# A nanobody against a ferredoxin subunit, one side chain at a time

The surface covered by this nanobody is built mainly from β-strands, with hydrophobic side chains and accessible backbone bordered by charged residues and short loops. It belongs to our target, the ferredoxin subunit of nitrite reductase and ring-hydroxylating dioxygenase from Methanosarcinaceae.

Target sequence: MSAWIVAMEDKLAEEKMNVITVEGKKILLIRKEGTVYAIDNKCPHMGCPLKGGILEGYVLKCSCHNWGFDIRTGMNAKTGAYVDKPDSKVSTYQTKISDGNISVML

Starting nanobody (VHH): ELQLVESGGGLVQAGGSLTVSCAASGRTISRSVLGWSRQAPGKERELVAGINSRGYIIYADTVKGRFTISRDNAKNTLYLQMNSLKPEDTAMYYCAANVQESPGEYKYYWGQGTQVTVSG

Computed backbone of the complex, before any changes:
């Protein structure tokens, strides 16, 4: 099931992160090099929030066990201290920026 | 806690007009991104229109030129004026607000919907 929603005003600064909760699902928005990326805010390892992690380039490292995920693809960058599911990933969502708004496809 | 209540839905003939409204209570929505989405039976919910706090508006291509979104901040209310209605506009229409709960944290609220049925 997919639907566009208007997620926020286009006021997200470079490398800043906002979380949007929609029907219990937490979606993390991150701006990097002008583009807004949208990913699940839940690390698949232990469920820790990804907001507040360290963003190095395009890899966002979870604060709990340092698992990193590429925000463009959701793929595991294999940066954690131990890797229970090395092929795990986070879901990504399409975004668009139009007329001062950021929209997300759920 | 924010509550959104839609009203104004009903049965209308093709080519007709209808305004639906969404009253917000519990919190002001004047600084929120607001929108209308719709869902027909067996279909996915789709964005119809959105408006941000600065008055910037987006419309789905399927409704451009026929629908107008507006907000009345004094009444804490969102409107959708629908003109030149077609049978394919038949759907449950949902009001939505994306409210900032704290710095960097937003919650998306939905109303319960109002049914619009276009016959003919």

All structures and outcomes here are predictions from a model, and none has been checked by experiment. Numbering runs sequentially along each chain and follows no antibody scheme.

In the starting design, the binder's CDR1 loop touches target Val6 and Met8, while CDR2 meets target Glu9 and the turn from Asp99 to Asn101. CDR3 runs alongside the target strand containing Val19 and Thr21, and framework residues reach target Trp4, Ile5 and Glu23. Each mutant is made from, and compared with, the best design so far, called the current lead. At first this is the starting design.

## 1. I58L

I58L, in the binder's CDR2, has a roughly neutral influence on predicted binding. Ile58 rests against target Val6, and leucine does the same. Elsewhere, binder Glu105 picks up a contact with target Val19, without evident benefit. The two isomers appear to offer an equivalent hydrophobic surface here, and the current lead keeps Ile58.

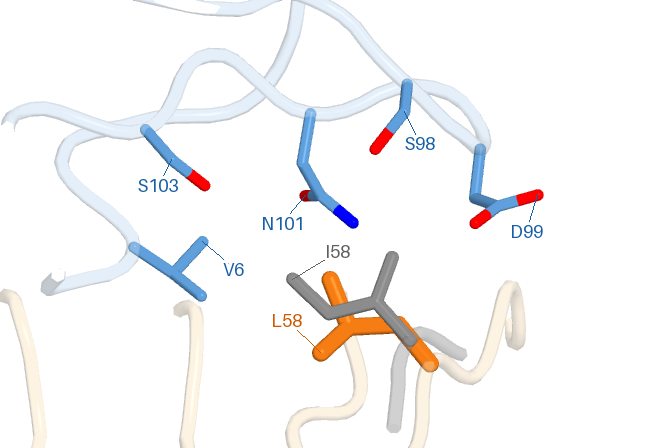
I58L with the old side chain in gray, the new one in orange, and target Val6, Ser98, Asp99, Asn101 and Ser103 in blue. Only one of the repeated predictions is pictured each time, with dashes for its possible hydrogen bonds; the text counts only contacts that most of the models share.

## 2. Y108V

Predicted binding with Y108V worsens. In CDR3, Tyr108 lies against target Ile5 and Val22, while its backbone hydrogen-bonds to that of target Thr21. The mutant cannot be placed reliably on the target, so any explanation is an inference from the old contacts. Valine is hydrophobic, but probably too short to cover what the ring covers.

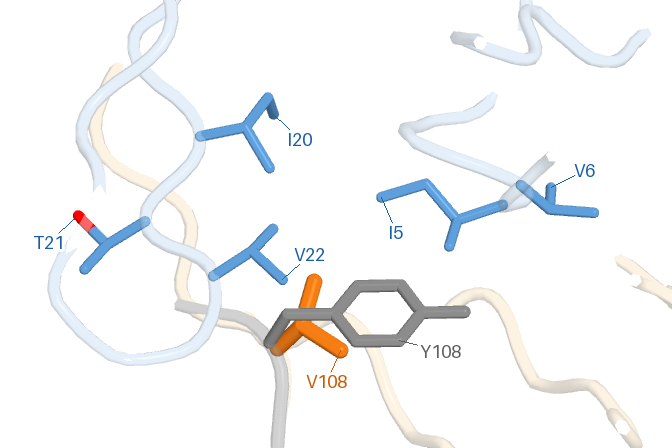
Y108V beside target Ile5, Val6, Ile20, Thr21 and Val22.

## 3. R54H

In mutant R54H, predicted target binding is greatly diminished. Arg54 of CDR2 forms a salt bridge with target Glu9, whereas the histidine version yields no dependable complex. Histidine is shorter and mostly uncharged at neutral pH, so it likely lacks both the reach and the charge to pair with this carboxylate.

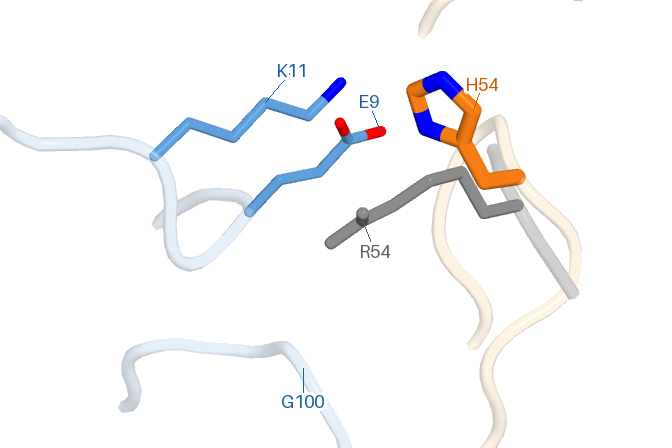
R54H with target Glu9, Lys11 and Gly100.

## 4. N52T

Here N52T is examined, and computed binding is sharply diminished by it. The binder's Asn52 nestles against target Glu9 and Asn101, hydrogen-bonding to Asn101 and to the backbone of Gly100. How the mutant would sit is uncertain. An amide can donate and accept hydrogen bonds through separate atoms, an arrangement that threonine's shorter, branched side chain probably cannot reproduce.

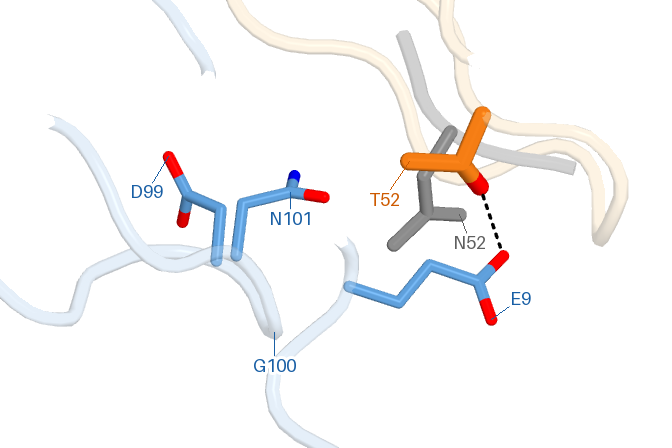
N52T among target Glu9, Asp99, Gly100 and Asn101.

## 5. Y106V

Y106V, within the binder's CDR3, is predicted to strongly disfavor binding. Tyr106 lies over target Asn18 and Ile20, and its main chain pairs with target Val19 and Thr21, much as neighboring strands do in a sheet. With valine, no trustworthy arrangement emerges. The same backbone groups remain available, which suggests that the pairing needs support from the side chain.

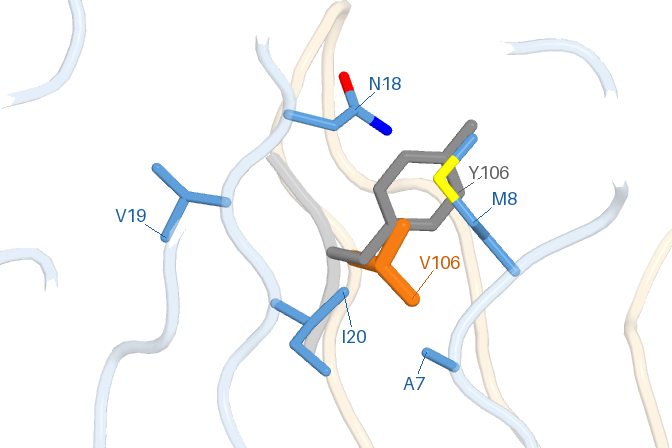
Y106V near target Ala7, Met8, Asn18, Val19 and Ile20.

## 6. Y108W

Modelled binding with Y108W worsens severely. Tryptophan keeps the aromatic character of binder Tyr108, yet the mutant finds no convincing fit. The space beside target Ile5 and Val22 may not admit a fused ring system without disturbing the backbone pairing at target Thr21. Taken with valine, this points to a requirement for a particular shape.

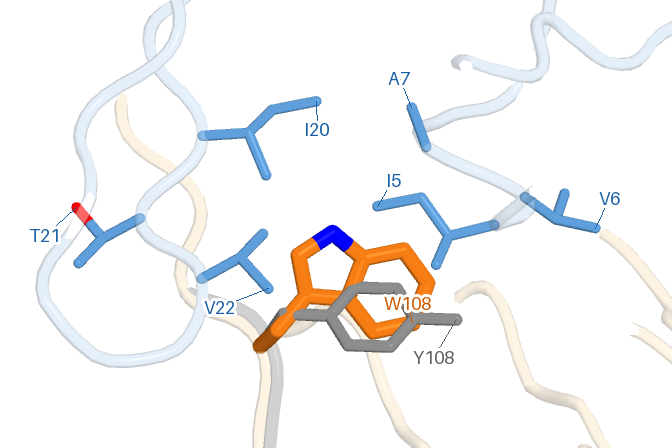
Y108W overlaid on the current lead's pose, with target Ile5, Val6, Ala7, Ile20, Thr21 and Val22.

## 7. S53T

Mutant S53T shows greatly diminished binding in the prediction. Ser53 of CDR2 hydrogen-bonds to target Glu9 through both its backbone and its side chain. Threonine retains the hydroxyl, but its contacts cannot be assigned with confidence. Its extra methyl group may crowd the loop or turn the hydroxyl away, so even a conservative change can be costly where geometry is tight.

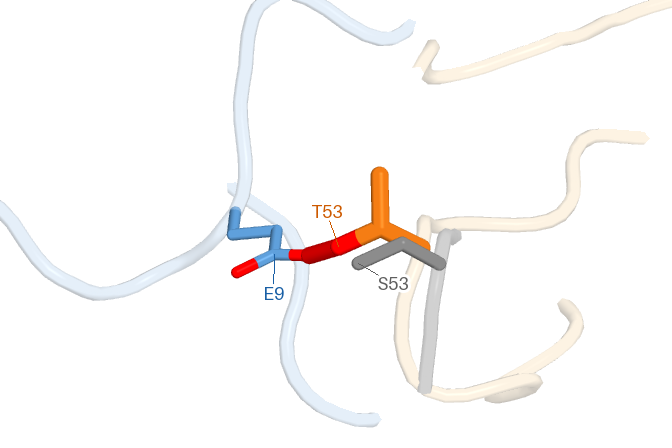
S53T next to target Glu9.

## 8. Y106A

Consider Y106A: predicted binding to the target is diminished by it. Alanine removes the ring that binder Tyr106 sets against target Asn18 and Ile20, and the mutant's placement is unresolved. The loss is smaller than with valine, so side-chain size alone does not explain the order. Both lose the ring, and valine's branching near the backbone may add a further penalty.

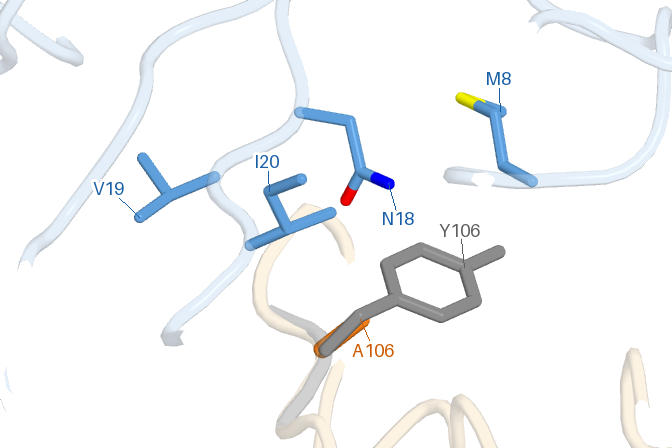
Y106A with target Met8, Asn18, Val19 and Ile20.

## 9. Y108M

Y108M in the binder's CDR3 is expected to disfavor binding, though less than tryptophan does. No reliable complex shows whether methionine reaches target Ile5 and Val22. Its flexible, nonpolar chain might adapt to the space, but it seems a poor substitute for the flat, rigid face of tyrosine.

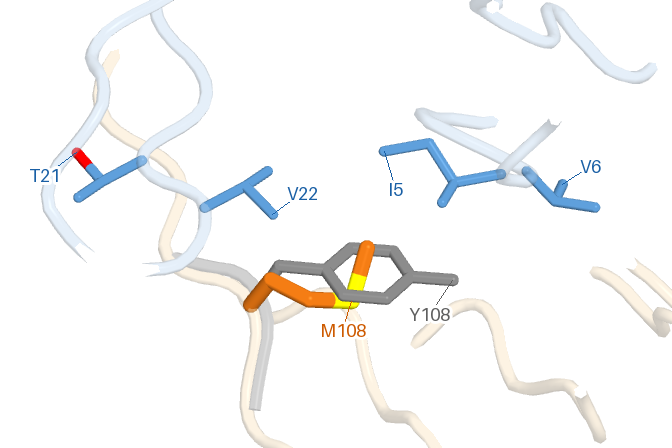
Y108M superimposed on the current lead's pose, beside target Ile5, Val6, Thr21 and Val22.

## 10. G104L

With G104L, predicted binding worsens steeply. Gly104 of CDR3 uses its backbone to hydrogen-bond with target Lys51 and the main chain of target Val19. The leucine mutant has no well-defined position on the target. Glycine permits close approach and backbone angles that other residues resist, and either property could matter here.

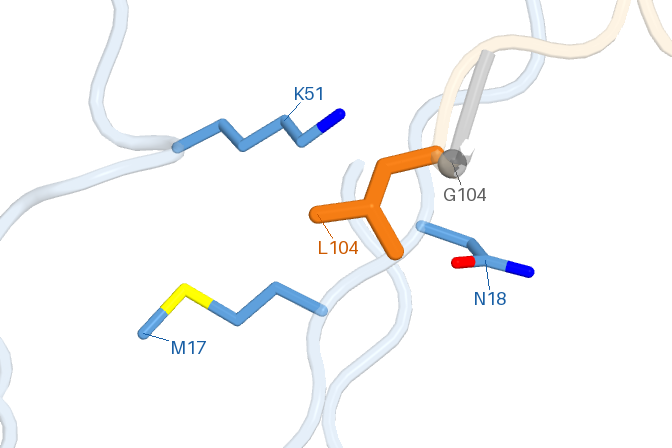
G104L laid onto the current lead's pose, with target Met17, Asn18 and Lys51.

## 11. G104F

For mutant G104F, computed target binding is also greatly diminished. The backbone bonds from binder Gly104 to target Val19 and Lys51 give way to an uncertain interface. An aliphatic and an aromatic side chain now fare alike, suggesting that the trouble is added bulk or the loss of glycine's freedom.

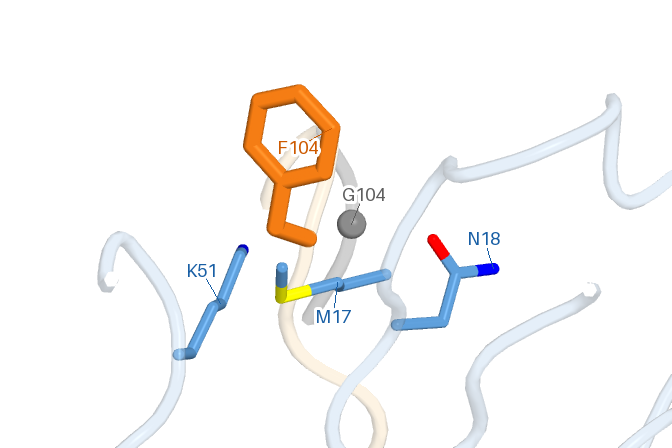
G104F overlaid on the current lead's pose, near target Met17, Asn18 and Lys51.

## 12. Y108D

Here the change is Y108D, and predicted binding is heavily diminished by it. The model cannot settle on a bound arrangement. Aspartate would remove the binder's aromatic contact with target Ile5 and Val22 and put a charge beside these nonpolar residues. Stripping water from a carboxylate without supplying a partner is expensive, which likely adds to the loss.

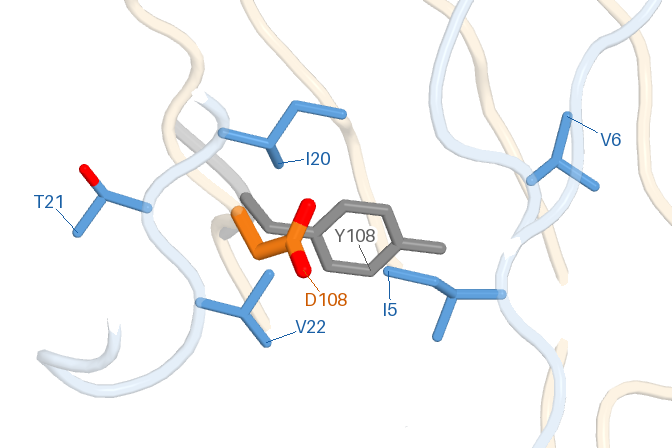
D108 of mutant Y108D, placed on the current lead's pose, with target Ile5, Val6, Ile20, Thr21 and Val22.

## 13. V33A

V33A, within CDR1, strongly disfavors binding in the model. Binder Val33 fits against target Val6 and Met8, and with alanine there is no credible docked structure. A lone methyl group probably leaves a gap over this hydrophobic patch. The starting design is still the current lead.

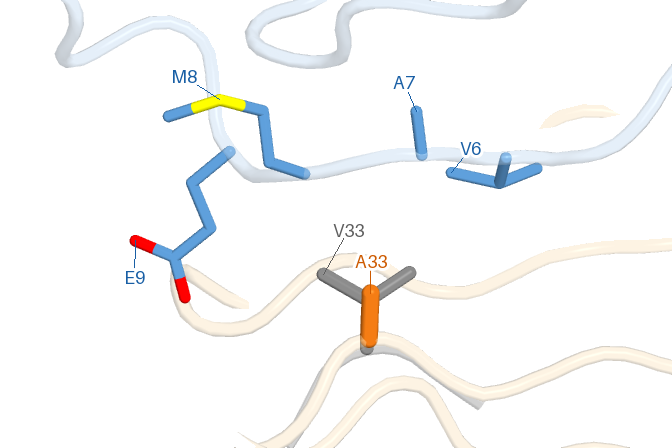
V33A superimposed on the current lead's pose, with target Val6, Ala7, Met8 and Glu9.

## 14. K107Q

Predicted binding with K107Q improves greatly. Lys107 of CDR3 only grazes target Thr21, whereas glutamine settles against that residue and hydrogen-bonds to its backbone. The neutral amide plausibly reinforces the strand pairing made on either side by binder Tyr106 and Tyr108, and it is easier to bury than a lysine charge.

Elsewhere, binder Ile58 loses its packing against target Val6, apparently an affordable loss. K107Q is carried forward, and this mutant becomes the current lead.

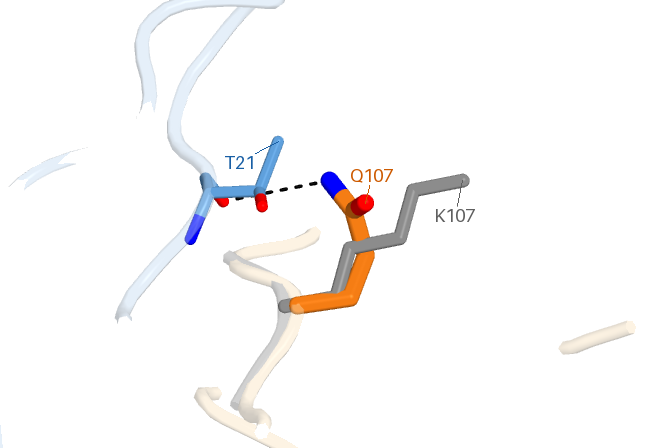
K107Q beside target Thr21.

## 15. Y108L

In mutant Y108L, modelled target binding is greatly diminished. Binder Tyr108 still contacts target Ile5, Thr21 and Val22 in the current lead, while the leucine version cannot be positioned with any certainty. Hydrophobicity again seems insufficient without tyrosine's shape. Because this comparison is against a better lead, it does not rank leucine against valine or methionine.

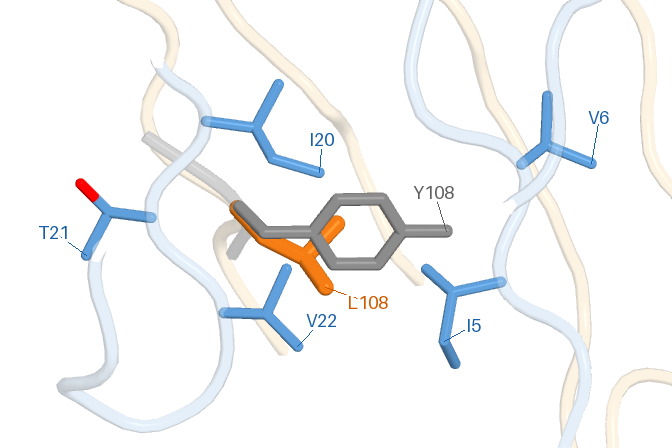
Y108L among target Ile5, Val6, Ile20, Thr21 and Val22.

## 16. E105R

Here E105R is examined, and expected binding is sharply diminished by it. In the current lead, Glu105 of CDR3 touches target Val19 and forms a salt bridge with target Lys51. Arginine gives no dependable complex. The likely cause is charge reversal, which replaces an attraction to the lysine with a repulsion.

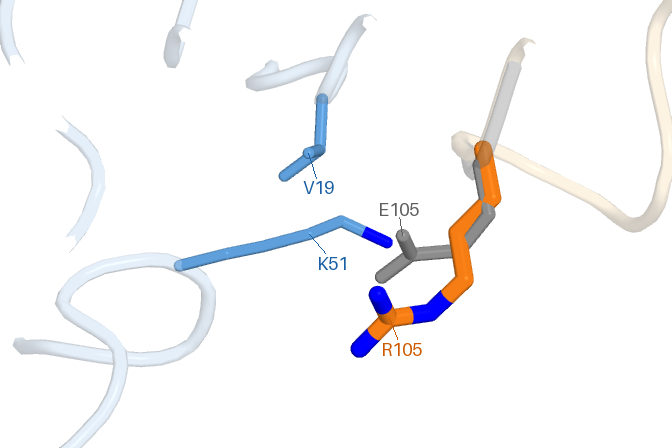
E105R with target Val19 and Lys51.

## 17. I58P

I58P in the binder's CDR2 is predicted to strongly disfavor binding. Ile58 now only brushes target Val6, Lys96, Ser98, Asn101 and Ser103, so lost contacts hardly explain the result, and the mutant's own placement is unclear. Since leucine is tolerated in the starting design, suspicion falls on the backbone. Proline lacks an amide hydrogen and restricts the chain, which may distort the strand supporting CDR2.

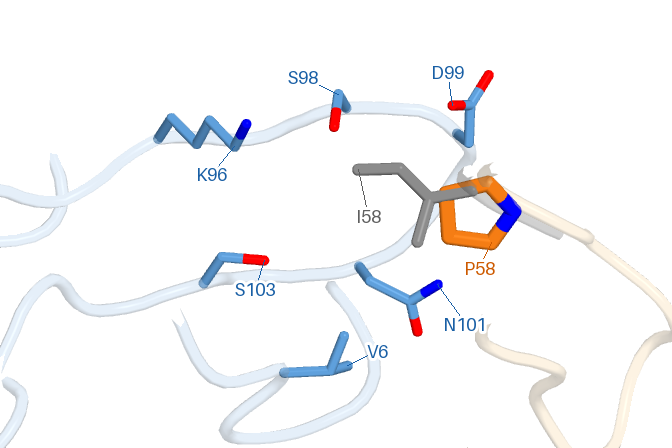
I58P near target Val6, Lys96, Ser98, Asp99, Asn101 and Ser103.

## 18. Y56N

Computed binding with Y56N improves. In the current lead, Tyr56 of CDR2 leans on target Gly100, and its backbone hydrogen-bonds to target Asn101. Asparagine keeps these interactions and also lies against target Asp99. A compact polar side chain may suit this exposed turn better than a large ring. Tyrosine also reaches Asp99 in the starting design, however, so that contact may not be the whole explanation. Y56N joins K107Q in the current lead.

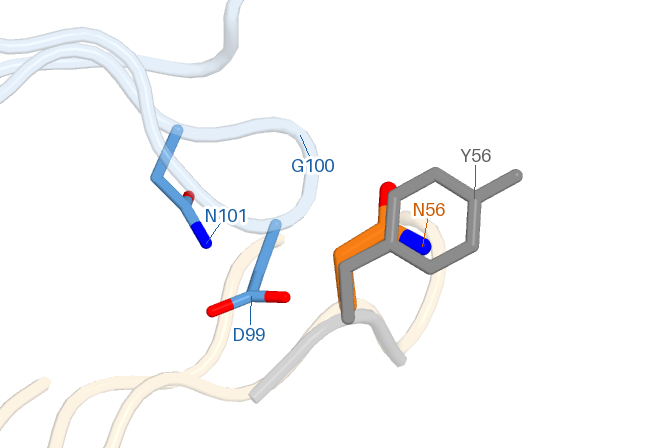
Y56N beside target Asp99, Gly100 and Asn101.

## What this target wants from a binder

The best design overall is K107Q+Y56N, which has a confidently modelled interface and is predicted to bind far better than the start.

Final sequence: ELQLVESGGGLVQAGGSLTVSCAASGRTISRSVLGWSRQAPGKERELVAGINSRGNIIYADTVKGRFTISRDNAKNTLYLQMNSLKPEDTAMYYCAANVQESPGEYQYYWGQGTQVTVSG

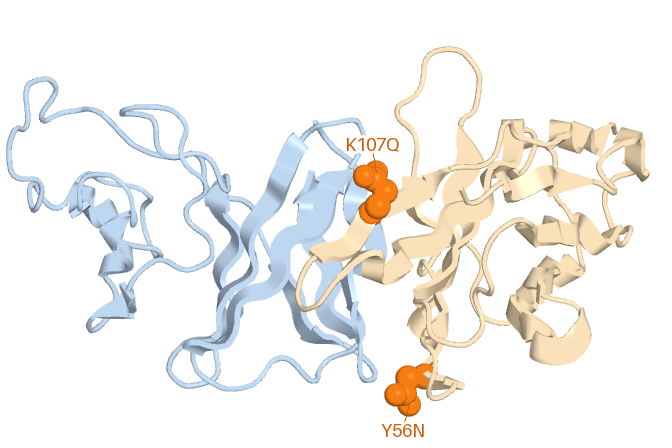
The whole final complex, with the target in pale blue, the binder in pale orange, and the side chains of K107Q+Y56N as orange spheres.

Along the target strand from Asn18 to Val22, the predictions favor a CDR3 that pairs backbone to backbone and supports that pairing with well-fitted side chains. On the binder, this means glycine at 104, an acidic residue at 105 facing target Lys51, and tyrosines at 106 and 108 covering target Ile20, Ile5 and Val22. Between the tyrosines, glutamine at 107 engages target Thr21.

Around target Glu9 and the Asp99 to Asn101 turn, the predictions favor precise polar chemistry from CDR2: the amide of Asn52, the small hydroxyl side chain of Ser53, the long cation of Arg54, and asparagine over tyrosine at 56. Target Val6 and Met8 call for a hydrophobic partner such as binder Val33. Binder Leu47, Asn98, Pro103 and Trp110 also make contacts in the final model, although no mutant tests them.

The changes to avoid, according to the predictions, are replacing either interface tyrosine in CDR3, adding bulk at 53 or 104, trimming Val33, giving up the amide at 52, breaking the charge pairs at 54 and 105, and putting proline at 58. Chemical resemblance is a weak guide on this surface, since even S53T and Y108W carry large predicted costs.